# Nanobody designs against a metazoan SP-RING-type domain-containing protein

The target, an SP-RING-type domain-containing protein (possibly one domain of it): KRWFQSNNDDSIQQTGILVSLKCPITFKRIQLPARGADCKHIQCFDLQSYLQLNCDRGTWRCPVCNNSAQLEGLEVDQYIWGILSGVNNNKMEVEEITIDPSANWKAHSRETDEEASLSSF

The starting nanobody: QVQLVESGGGLVQAGGSLRLSCAASGSTPNTLFVGWYRQAPGKQRELVAAIIKKVIIVYADSVKGRFTLSRDNAKNTVYLQMNSLKPEDTAVYYCNVLRSGEYWGQGTQVTVSS

Predicted starting complex, target first:
Amino acid sequence: KRWFQSNNDDSIQQTGILVSLKCPITFKRIQLPARGADCKHIQCFDLQSYLQLNCDRGTWRCPVCNNSAQLEGLEVDQYIWGILSGVNNNKMEVEEITIDPSANWKAHSRETDEEASLSSF
Amino acid sequence: QVQLVESGGGLVQAGGSLRLSCAASGSTPNTLFVGWYRQAPGKQRELVAAIIKKVIIVYADSVKGRFTLSRDNAKNTVYLQMNSLKPEDTAVYYCNVLRSGEYWGQGTQVTVSS
Repeated sequence: KRWFQSNNDDSIQQTGILVSLKCPITFKRIQLPARGADCKHIQCFDLQSYLQLNCDRGTWRCPVCNNSAQLEGLEVDQYIWGILSGVNNNKMEVEEITIDPSANWKAHSRETDEEASLSSF
Repeated sequence: QVQLVESGGGLVQAGGSLRLSCAASGSTPNTLFVGWYRQAPGKQRELVAAIIKKVIIVYADSVKGRFTLSRDNAKNTVYLQMNSLKPEDTAVYYCNVLRSGEYWGQGTQVTVSS
């Protein structure tokens, strides 16, 4: 799910995490968001793109964190999938979102760049 | 080569059920992904259910609890059982298979009347 407290910000309490709706493999909208079981990040990649990348000659490594993400350990993120479905159904032009510790989300506003001052990546 | 044949679509009243079939002809070793997509008029094609490898089955929230994937390995066939159908389930349903290449069926129309 969301791992706000699981890793990289021990010294700073996070108020929100910036998450891309684009696959890091294709730079296109994620269709089916997935992670490996050992991934320590909210960011997802597109499952079918990942399978296609690795089916012939792949190392089966997460494109976000480079941890092993073997096929048997892949997990679909139902929360992000629901967000993507909603964005698609409303034909929203949203490329990034912010997720808070209560699992609420909002579209990242490009016009103000207020999220650029947050501690999220 | 893999050829996919979908069947089981049709017209059904709301609350009814249909079972879609996707039969694969030819050899299908090392299939990584079998998915059912649907596309309503004027909308983008969306994934509704998939089986990854042989173990992981996922459903879109809009169909969870109502649709069930199953597989008959002897017949090389994947089934989508659709229960409690709603008018918003009306769409062309496509079978999609991924192994070394990507394969799509022709699509089967499902129409749910209110």

Residues are numbered sequentially along each chain, not by an antibody scheme. All structures and binding effects here were predicted by computer, and none was measured in a laboratory.

The site centered on the target's helical L47, Q48, L51 and C55, with its L32, L71, V76, Q78 and W81 nearby. The nanobody met it with all three CDRs and part of its framework. Both chains have an L32 and an L47. Every swap was made in the binder and judged against the working design, the best so far.

## 1. I52→P + N96→M

This pair was predicted to be very harmful, and the model could not place the binder reliably. I52 in CDR2 had rested on target L47, and N96 in CDR3 had hydrogen-bonded to target Q48. Proline constrains the backbone and methionine lacks asparagine's amide, so either could have been responsible.

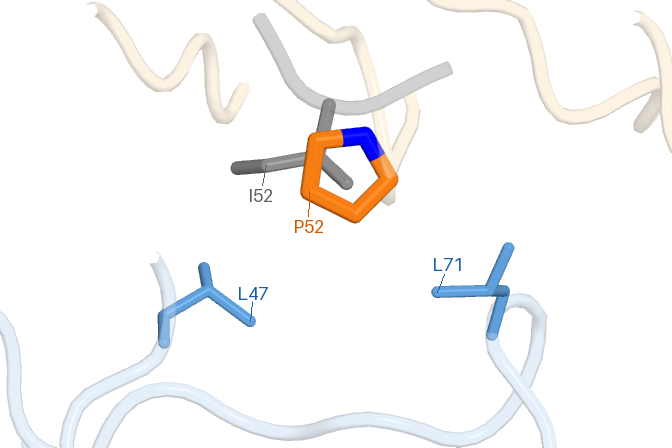
I52→P beside target L47 and L71, with the old side chain gray, the new one orange and target residues blue. Dashes in these pictures mark polar contacts in a single prediction; some don't hold up in repeat predictions, and the text doesn't count them.

## 2. F33→Y + Y59→T

The model judged this design less likely to bind and left its placement uncertain. F33 in CDR1 had sat among target L32, Q48 and L51, a largely nonpolar spot that may not suit an added hydroxyl. Y59 in CDR2 had bonded to target Q78 through its backbone, which threonine could in principle also do.

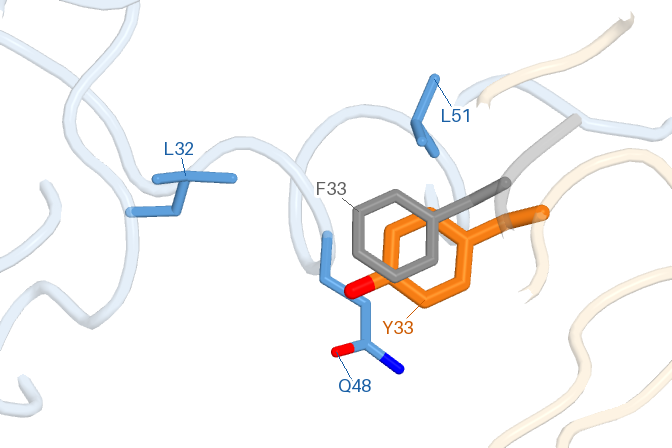
F33→Y with target L32, Q48 and L51.

## 3. I57→P + S100→K

These swaps were computed to be favorable and became the working design. Position 57 in CDR2 had no lasting target contact either way. In CDR3, S100 had grazed target C55 and D56, while lysine grazed only D56. Charge attraction or a stiffer CDR2 may have helped, but the contacts established neither.

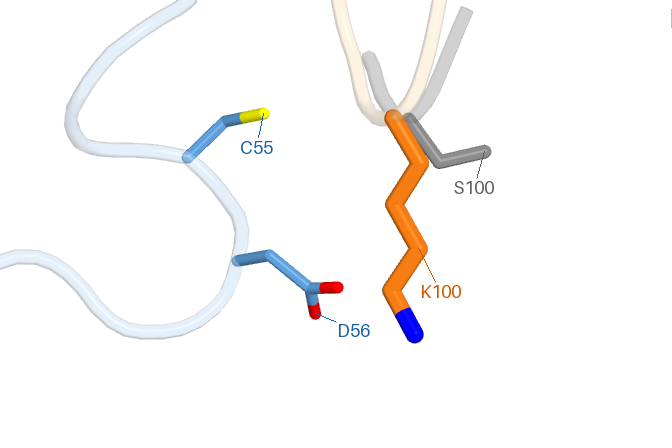
S100→K near target C55 and D56.

## 4. L32→Y + V58→L + K100→Y

Binding was predicted to be much less likely, with no dependable pose. Binder L32 in CDR1 had lain against target L51 and C55, and V58 in CDR2 against target V76 and W81. Larger side chains may have fitted these patches poorly, and position 100 also lost its charge near target D56.

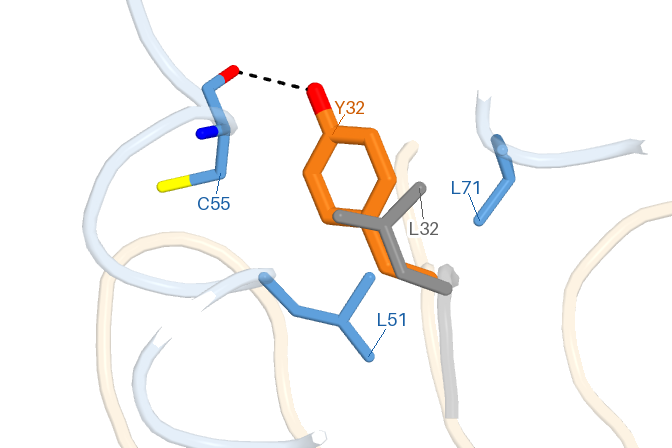
Binder L32→Y with target L51, C55 and L71.

## 5. V58→M + N96→Y

The model found this combination unfavorable. Methionine kept valine's contact with target V76 but lost W81. Tyrosine still hydrogen-bonded to target Q48 and also leaned against it, so preserving that bond was not enough.

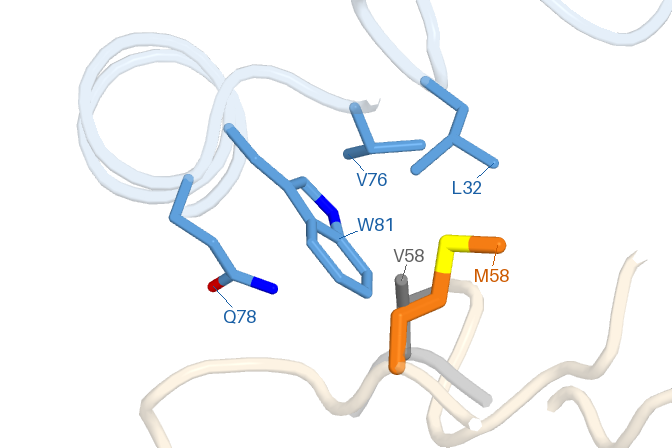
V58→M among target L32, V76, Q78 and W81.

## 6. V58→T + N96→S + L98→H

Together these were computed to be highly unfavorable, and no reliable complex emerged. Threonine put a hydroxyl where valine had met target V76 and W81, and serine shortened the partner of target Q48. Histidine made CDR3 more polar where L98 had covered target L51 and Q52. Their effects could not be separated.

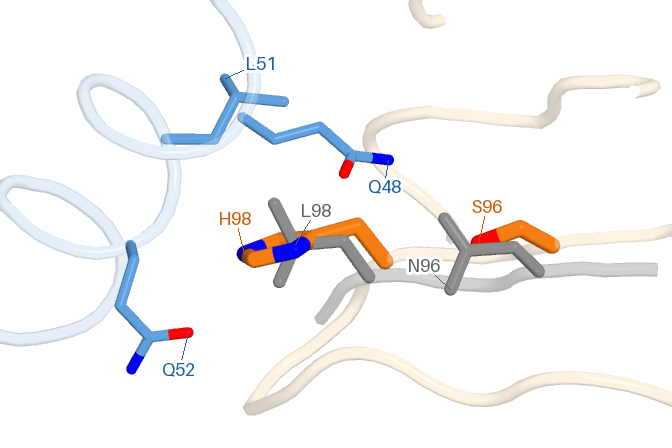
L98→H + N96→S with target Q48, L51 and Q52.

## 7. V58→S + R99→S + K100→W

This design was far less likely to bind, by the model. S58 reached target V76 but not W81, and binder F33 lost target L32. Position 99 in CDR3 still only brushed target C55, while tryptophan settled against target D56. That new contact apparently could not offset the lost nonpolar packing.

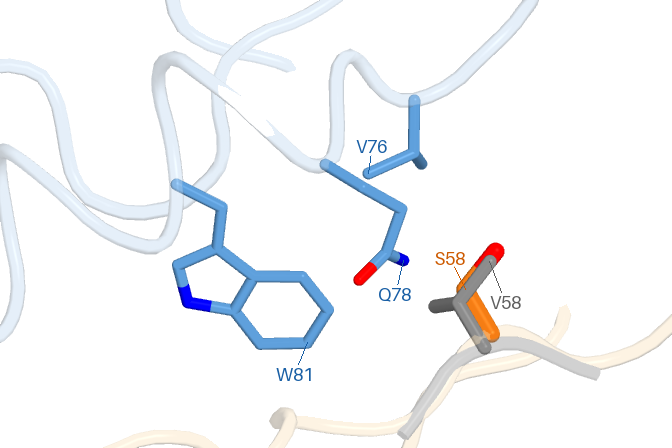
V58→S with target V76, Q78 and W81.

## 8. T31→V + R99→A

Predicted to be helpful, this pair was carried forward. Position 31 in CDR1 stayed off the target, and alanine skimmed target C55 as arginine had. The contacts did not explain the gain, though they suggested that the long, charged arginine was dispensable.

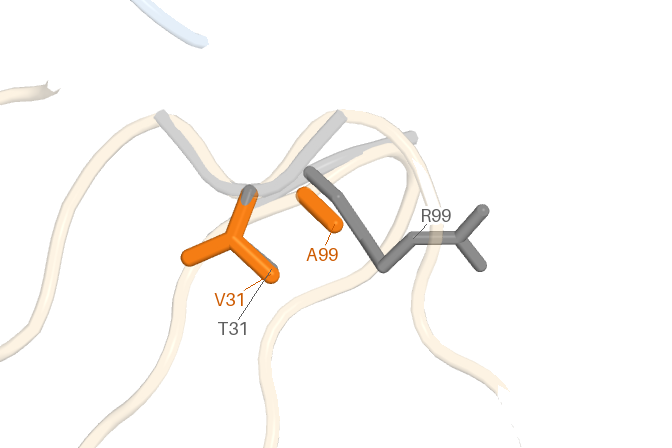
R99→A + T31→V, with no target residue close enough to draw.

## 9. K53→G + I56→K + G101→N

The model rated this design more likely to bind, and it became the working design. In CDR2, K53 had pressed on target L71, which glycine hardly reached. Positions 56 and 101 made no regular contact before or after, and binder F33 lost target L32. The contacts offered no clear reason for the improvement.

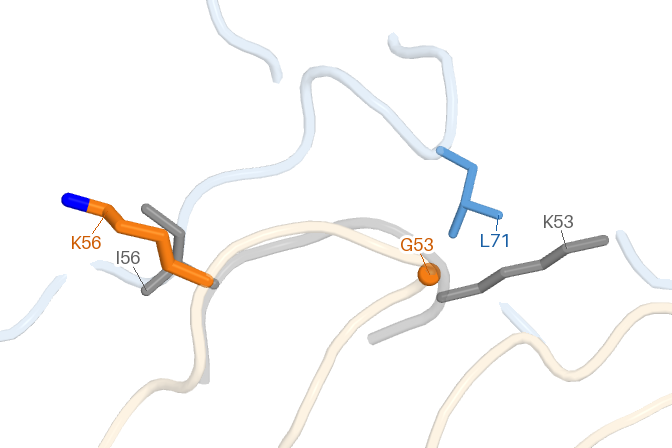
K53→G + I56→K with target L71.

## 10. F33→S + L98→Q

A large loss of binding was predicted. F33 had by now spanned target L47, Q48 and L51, whereas serine only grazed the last two. Glutamine held target L51 but gave up Q52, and the bond from binder N96 to target Q48 disappeared. Removing two hydrophobic side chains probably loosened the fit along this helix.

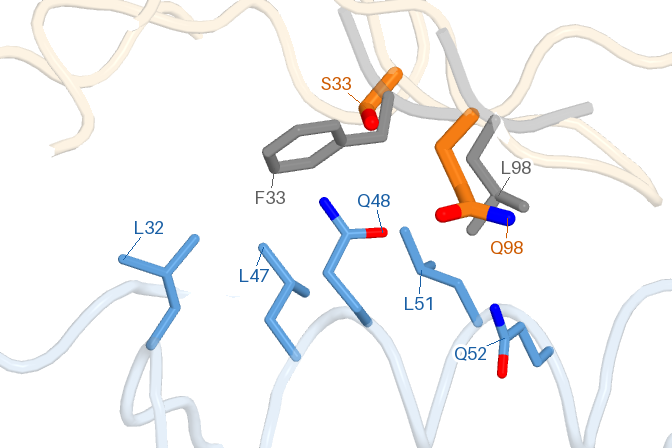
L98→Q + F33→S with target L32, L47, Q48, L51 and Q52.

## 11. L32→V + G53→N + K100→Y

These swaps were computed to be strongly unfavorable. Valine kept leucine's contacts with target L51 and C55 and added L71. Asparagine also met target L71, and tyrosine lay against target D56, which lysine had only skimmed. The added contacts left the decline unexplained.

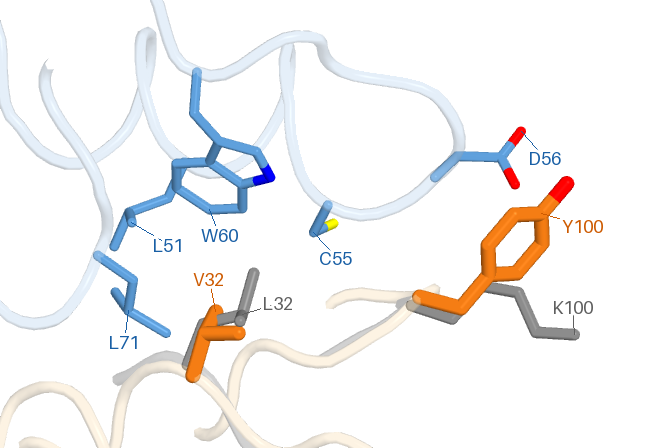
Binder L32→V + K100→Y with target L51, C55, D56, W60 and L71.

## 12. T28→I + A99→S

This pair was predicted to be harmless but no better, so the working design stayed. Position 28 in CDR1 remained clear of the target, and serine brushed target C55 just as alanine had. Both positions seemed to tolerate a change in polarity.

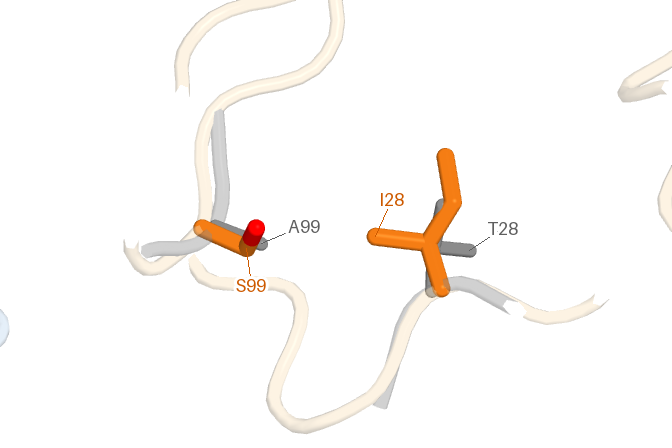
A99→S + T28→I, with no target residue within drawing range.

## 13. L32→R + Y59→R + N96→F

By the model, binding became less likely. R32 left target L51, hydrogen-bonded to the backbone of target N54 and C55, and lay against C55, W60 and L71. R59 kept the backbone bond to target Q78.

F96 touched target Q48 without bonding to it. Binder Y37 and F33 also lost their hold on Q48, although binder E102 gained a bond to it and F33 regained target L32. The disruption around Q48 may have outweighed these additions.

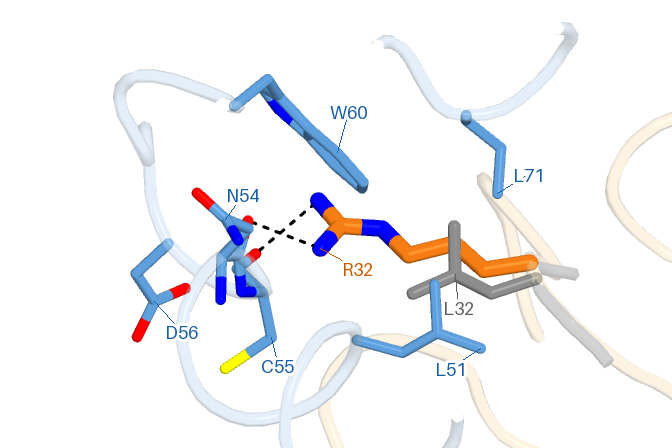
Binder L32→R with target L51, N54, C55, D56, W60 and L71.

## 14. F33→A + L98→V

Shrinking both residues was predicted to be severely harmful. Alanine retained only a faint touch on target L51, and valine kept L51 but lost Q52. Binder Y37 and N96 both lost their bonds to target Q48, despite new contacts from A99's backbone to target Q52 and from E102 to Q48. As in design 10, the larger side chains may have been supporting the polar contacts beside them.

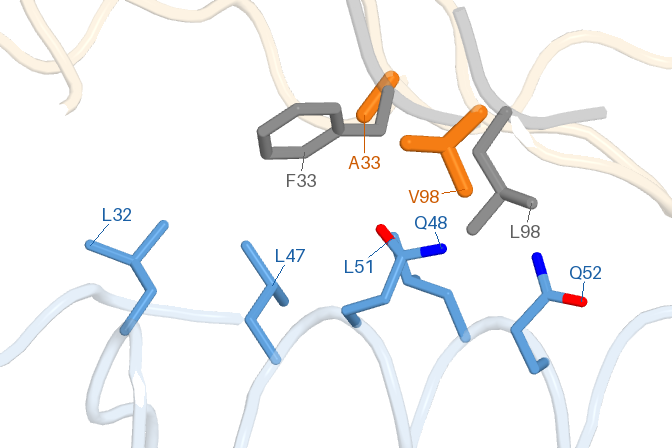
L98→V + F33→A with target L32, L47, Q48, L51 and Q52.

## 15. L32→T + G53→P + A99→V

The computed effect was very unfavorable. Threonine lost target C55 and scarcely reached L51, proline met target L71, and position 99 still grazed target C55. Binder K54 gained target E72 while I52 lost target L47. Thinner CDR1 packing or a shifted CDR2 could each have contributed.

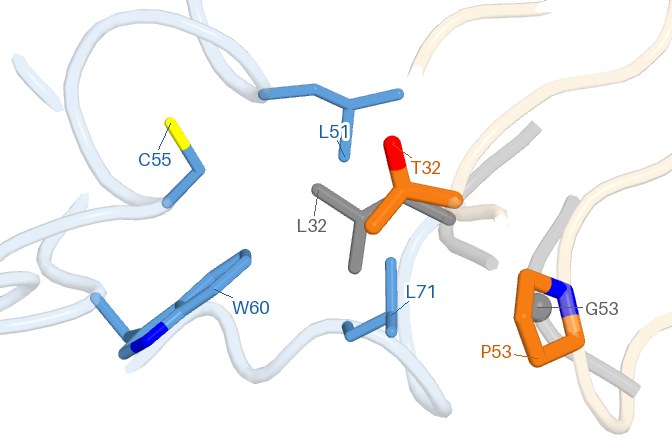
Binder L32→T + G53→P with target L51, C55, W60 and L71.

## 16. F33→T + I52→F

The model made this design much less likely to bind. Threonine lost target L47 and only skimmed Q48 and L51. F52 kept target L47 and added V76, and binder L98 gained target Q48. A ring at 52 apparently could not substitute for the one at 33.

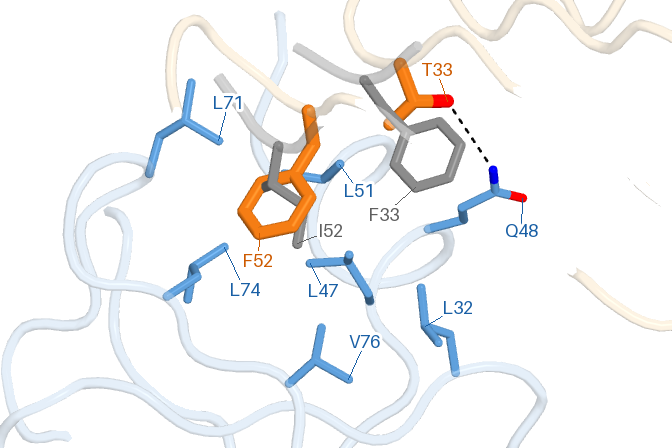
I52→F + F33→T with target L32, L47, Q48, L51, L71, L74 and V76.

## 17. F33→R + G53→A + L98→D

These swaps were predicted to be very harmful and yielded no trustworthy pose. Charges replaced two hydrophobic side chains that had covered target L51, and burying them there would probably be costly. Alanine also added a methyl group near target L71.

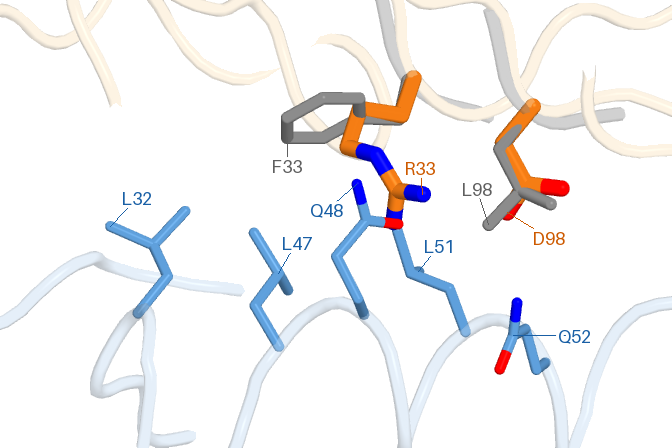
F33→R + L98→D laid onto the working design's pose, with target L32, L47, Q48, L51 and Q52.

## 18. V58→G + E102→P

This pair was computed to be sharply unfavorable. Glycine lost both target V76 and W81. In CDR3, glutamate had grazed target Q48 and Q52, while proline sat against Q48. The vacated hydrophobic patch was a plausible cause, though proline may also have distorted the loop.

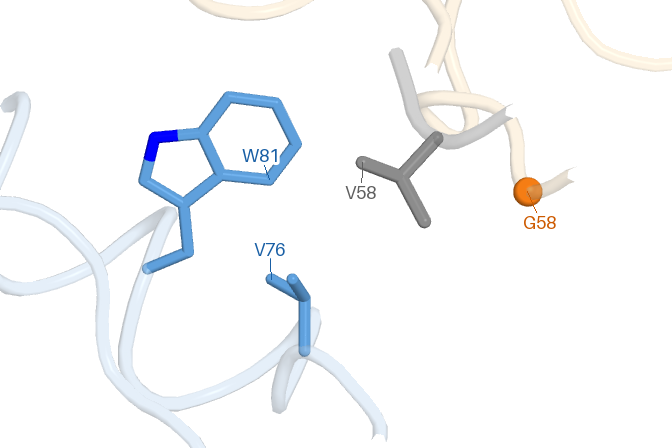
V58→G with target V76 and W81.

## 19. T28→I + V34→T + V55→S

The model predicted these swaps to be helpful, and they were kept. CDR1 positions 28 and 34 had no persistent target contact before or after. In CDR2, serine gave up valine's contact with target E72. Removing a hydrophobic group beside a charged one may have helped, but no swap was isolated.

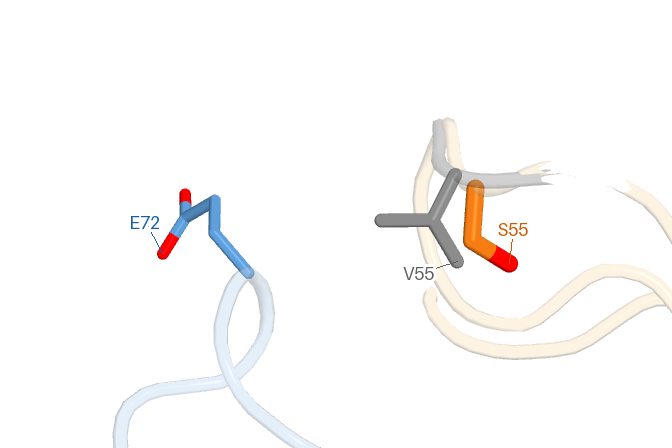
V55→S with target E72.

## The best design and what the target favors

Design 19 was the best overall, with a confidently modelled interface and far better predicted binding than the start. It carried T28→I + T31→V + V34→T + K53→G + V55→S + I56→K + I57→P + R99→A + S100→K + G101→N.

Its sequence: QVQLVESGGGLVQAGGSLRLSCAASGSIPNVLFTGWYRQAPGKQRELVAAIIGKSKPVYADSVKGRFTLSRDNAKNTVYLQMNSLKPEDTAVYYCNVLAKNEYWGQGTQVTVSS

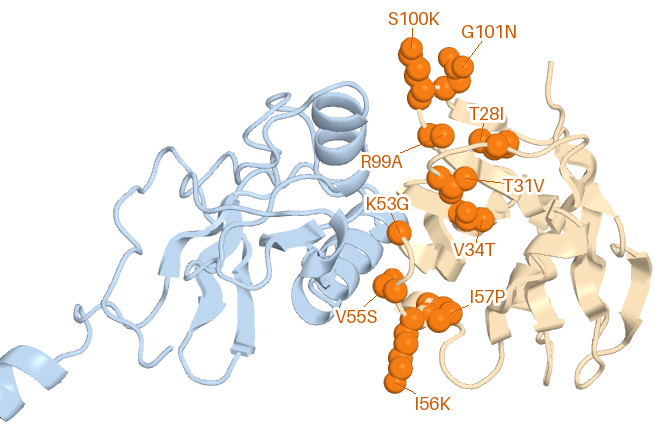
The final complex, with the target pale blue, the binder pale orange and side chains that differ from the start as orange spheres.

The predictions favored keeping the hydrophobic core. Binder F33 covered target L32, L47, Q48 and L51, flanked by binder L32 on target L51 and C55, L98 on target L51 and Q52, and I52 on target L47. Binder V58, L47 and A60 gathered around target W81, with V58 also on target V76 and binder L47 on target L32.

They also favored hydrogen-bonding side chains at binder Y37 and N96, facing target Q48. Binder D61 and the backbone of Y59 bonded to target Q78, and the backbone of G42 to target K91.

Every design that changed binder 32, 33, 52, 58, 96 or 98 was predicted to be worse, though always with other swaps present. The predictions thus argued against shrinking, enlarging or adding charge at these positions, even when contacts were gained. They favored changes at the rim and away from the target, in combinations that included glycine at 53, small residues at 55 and 99, and lysine at 100, where aromatic rings appeared only in poorer designs.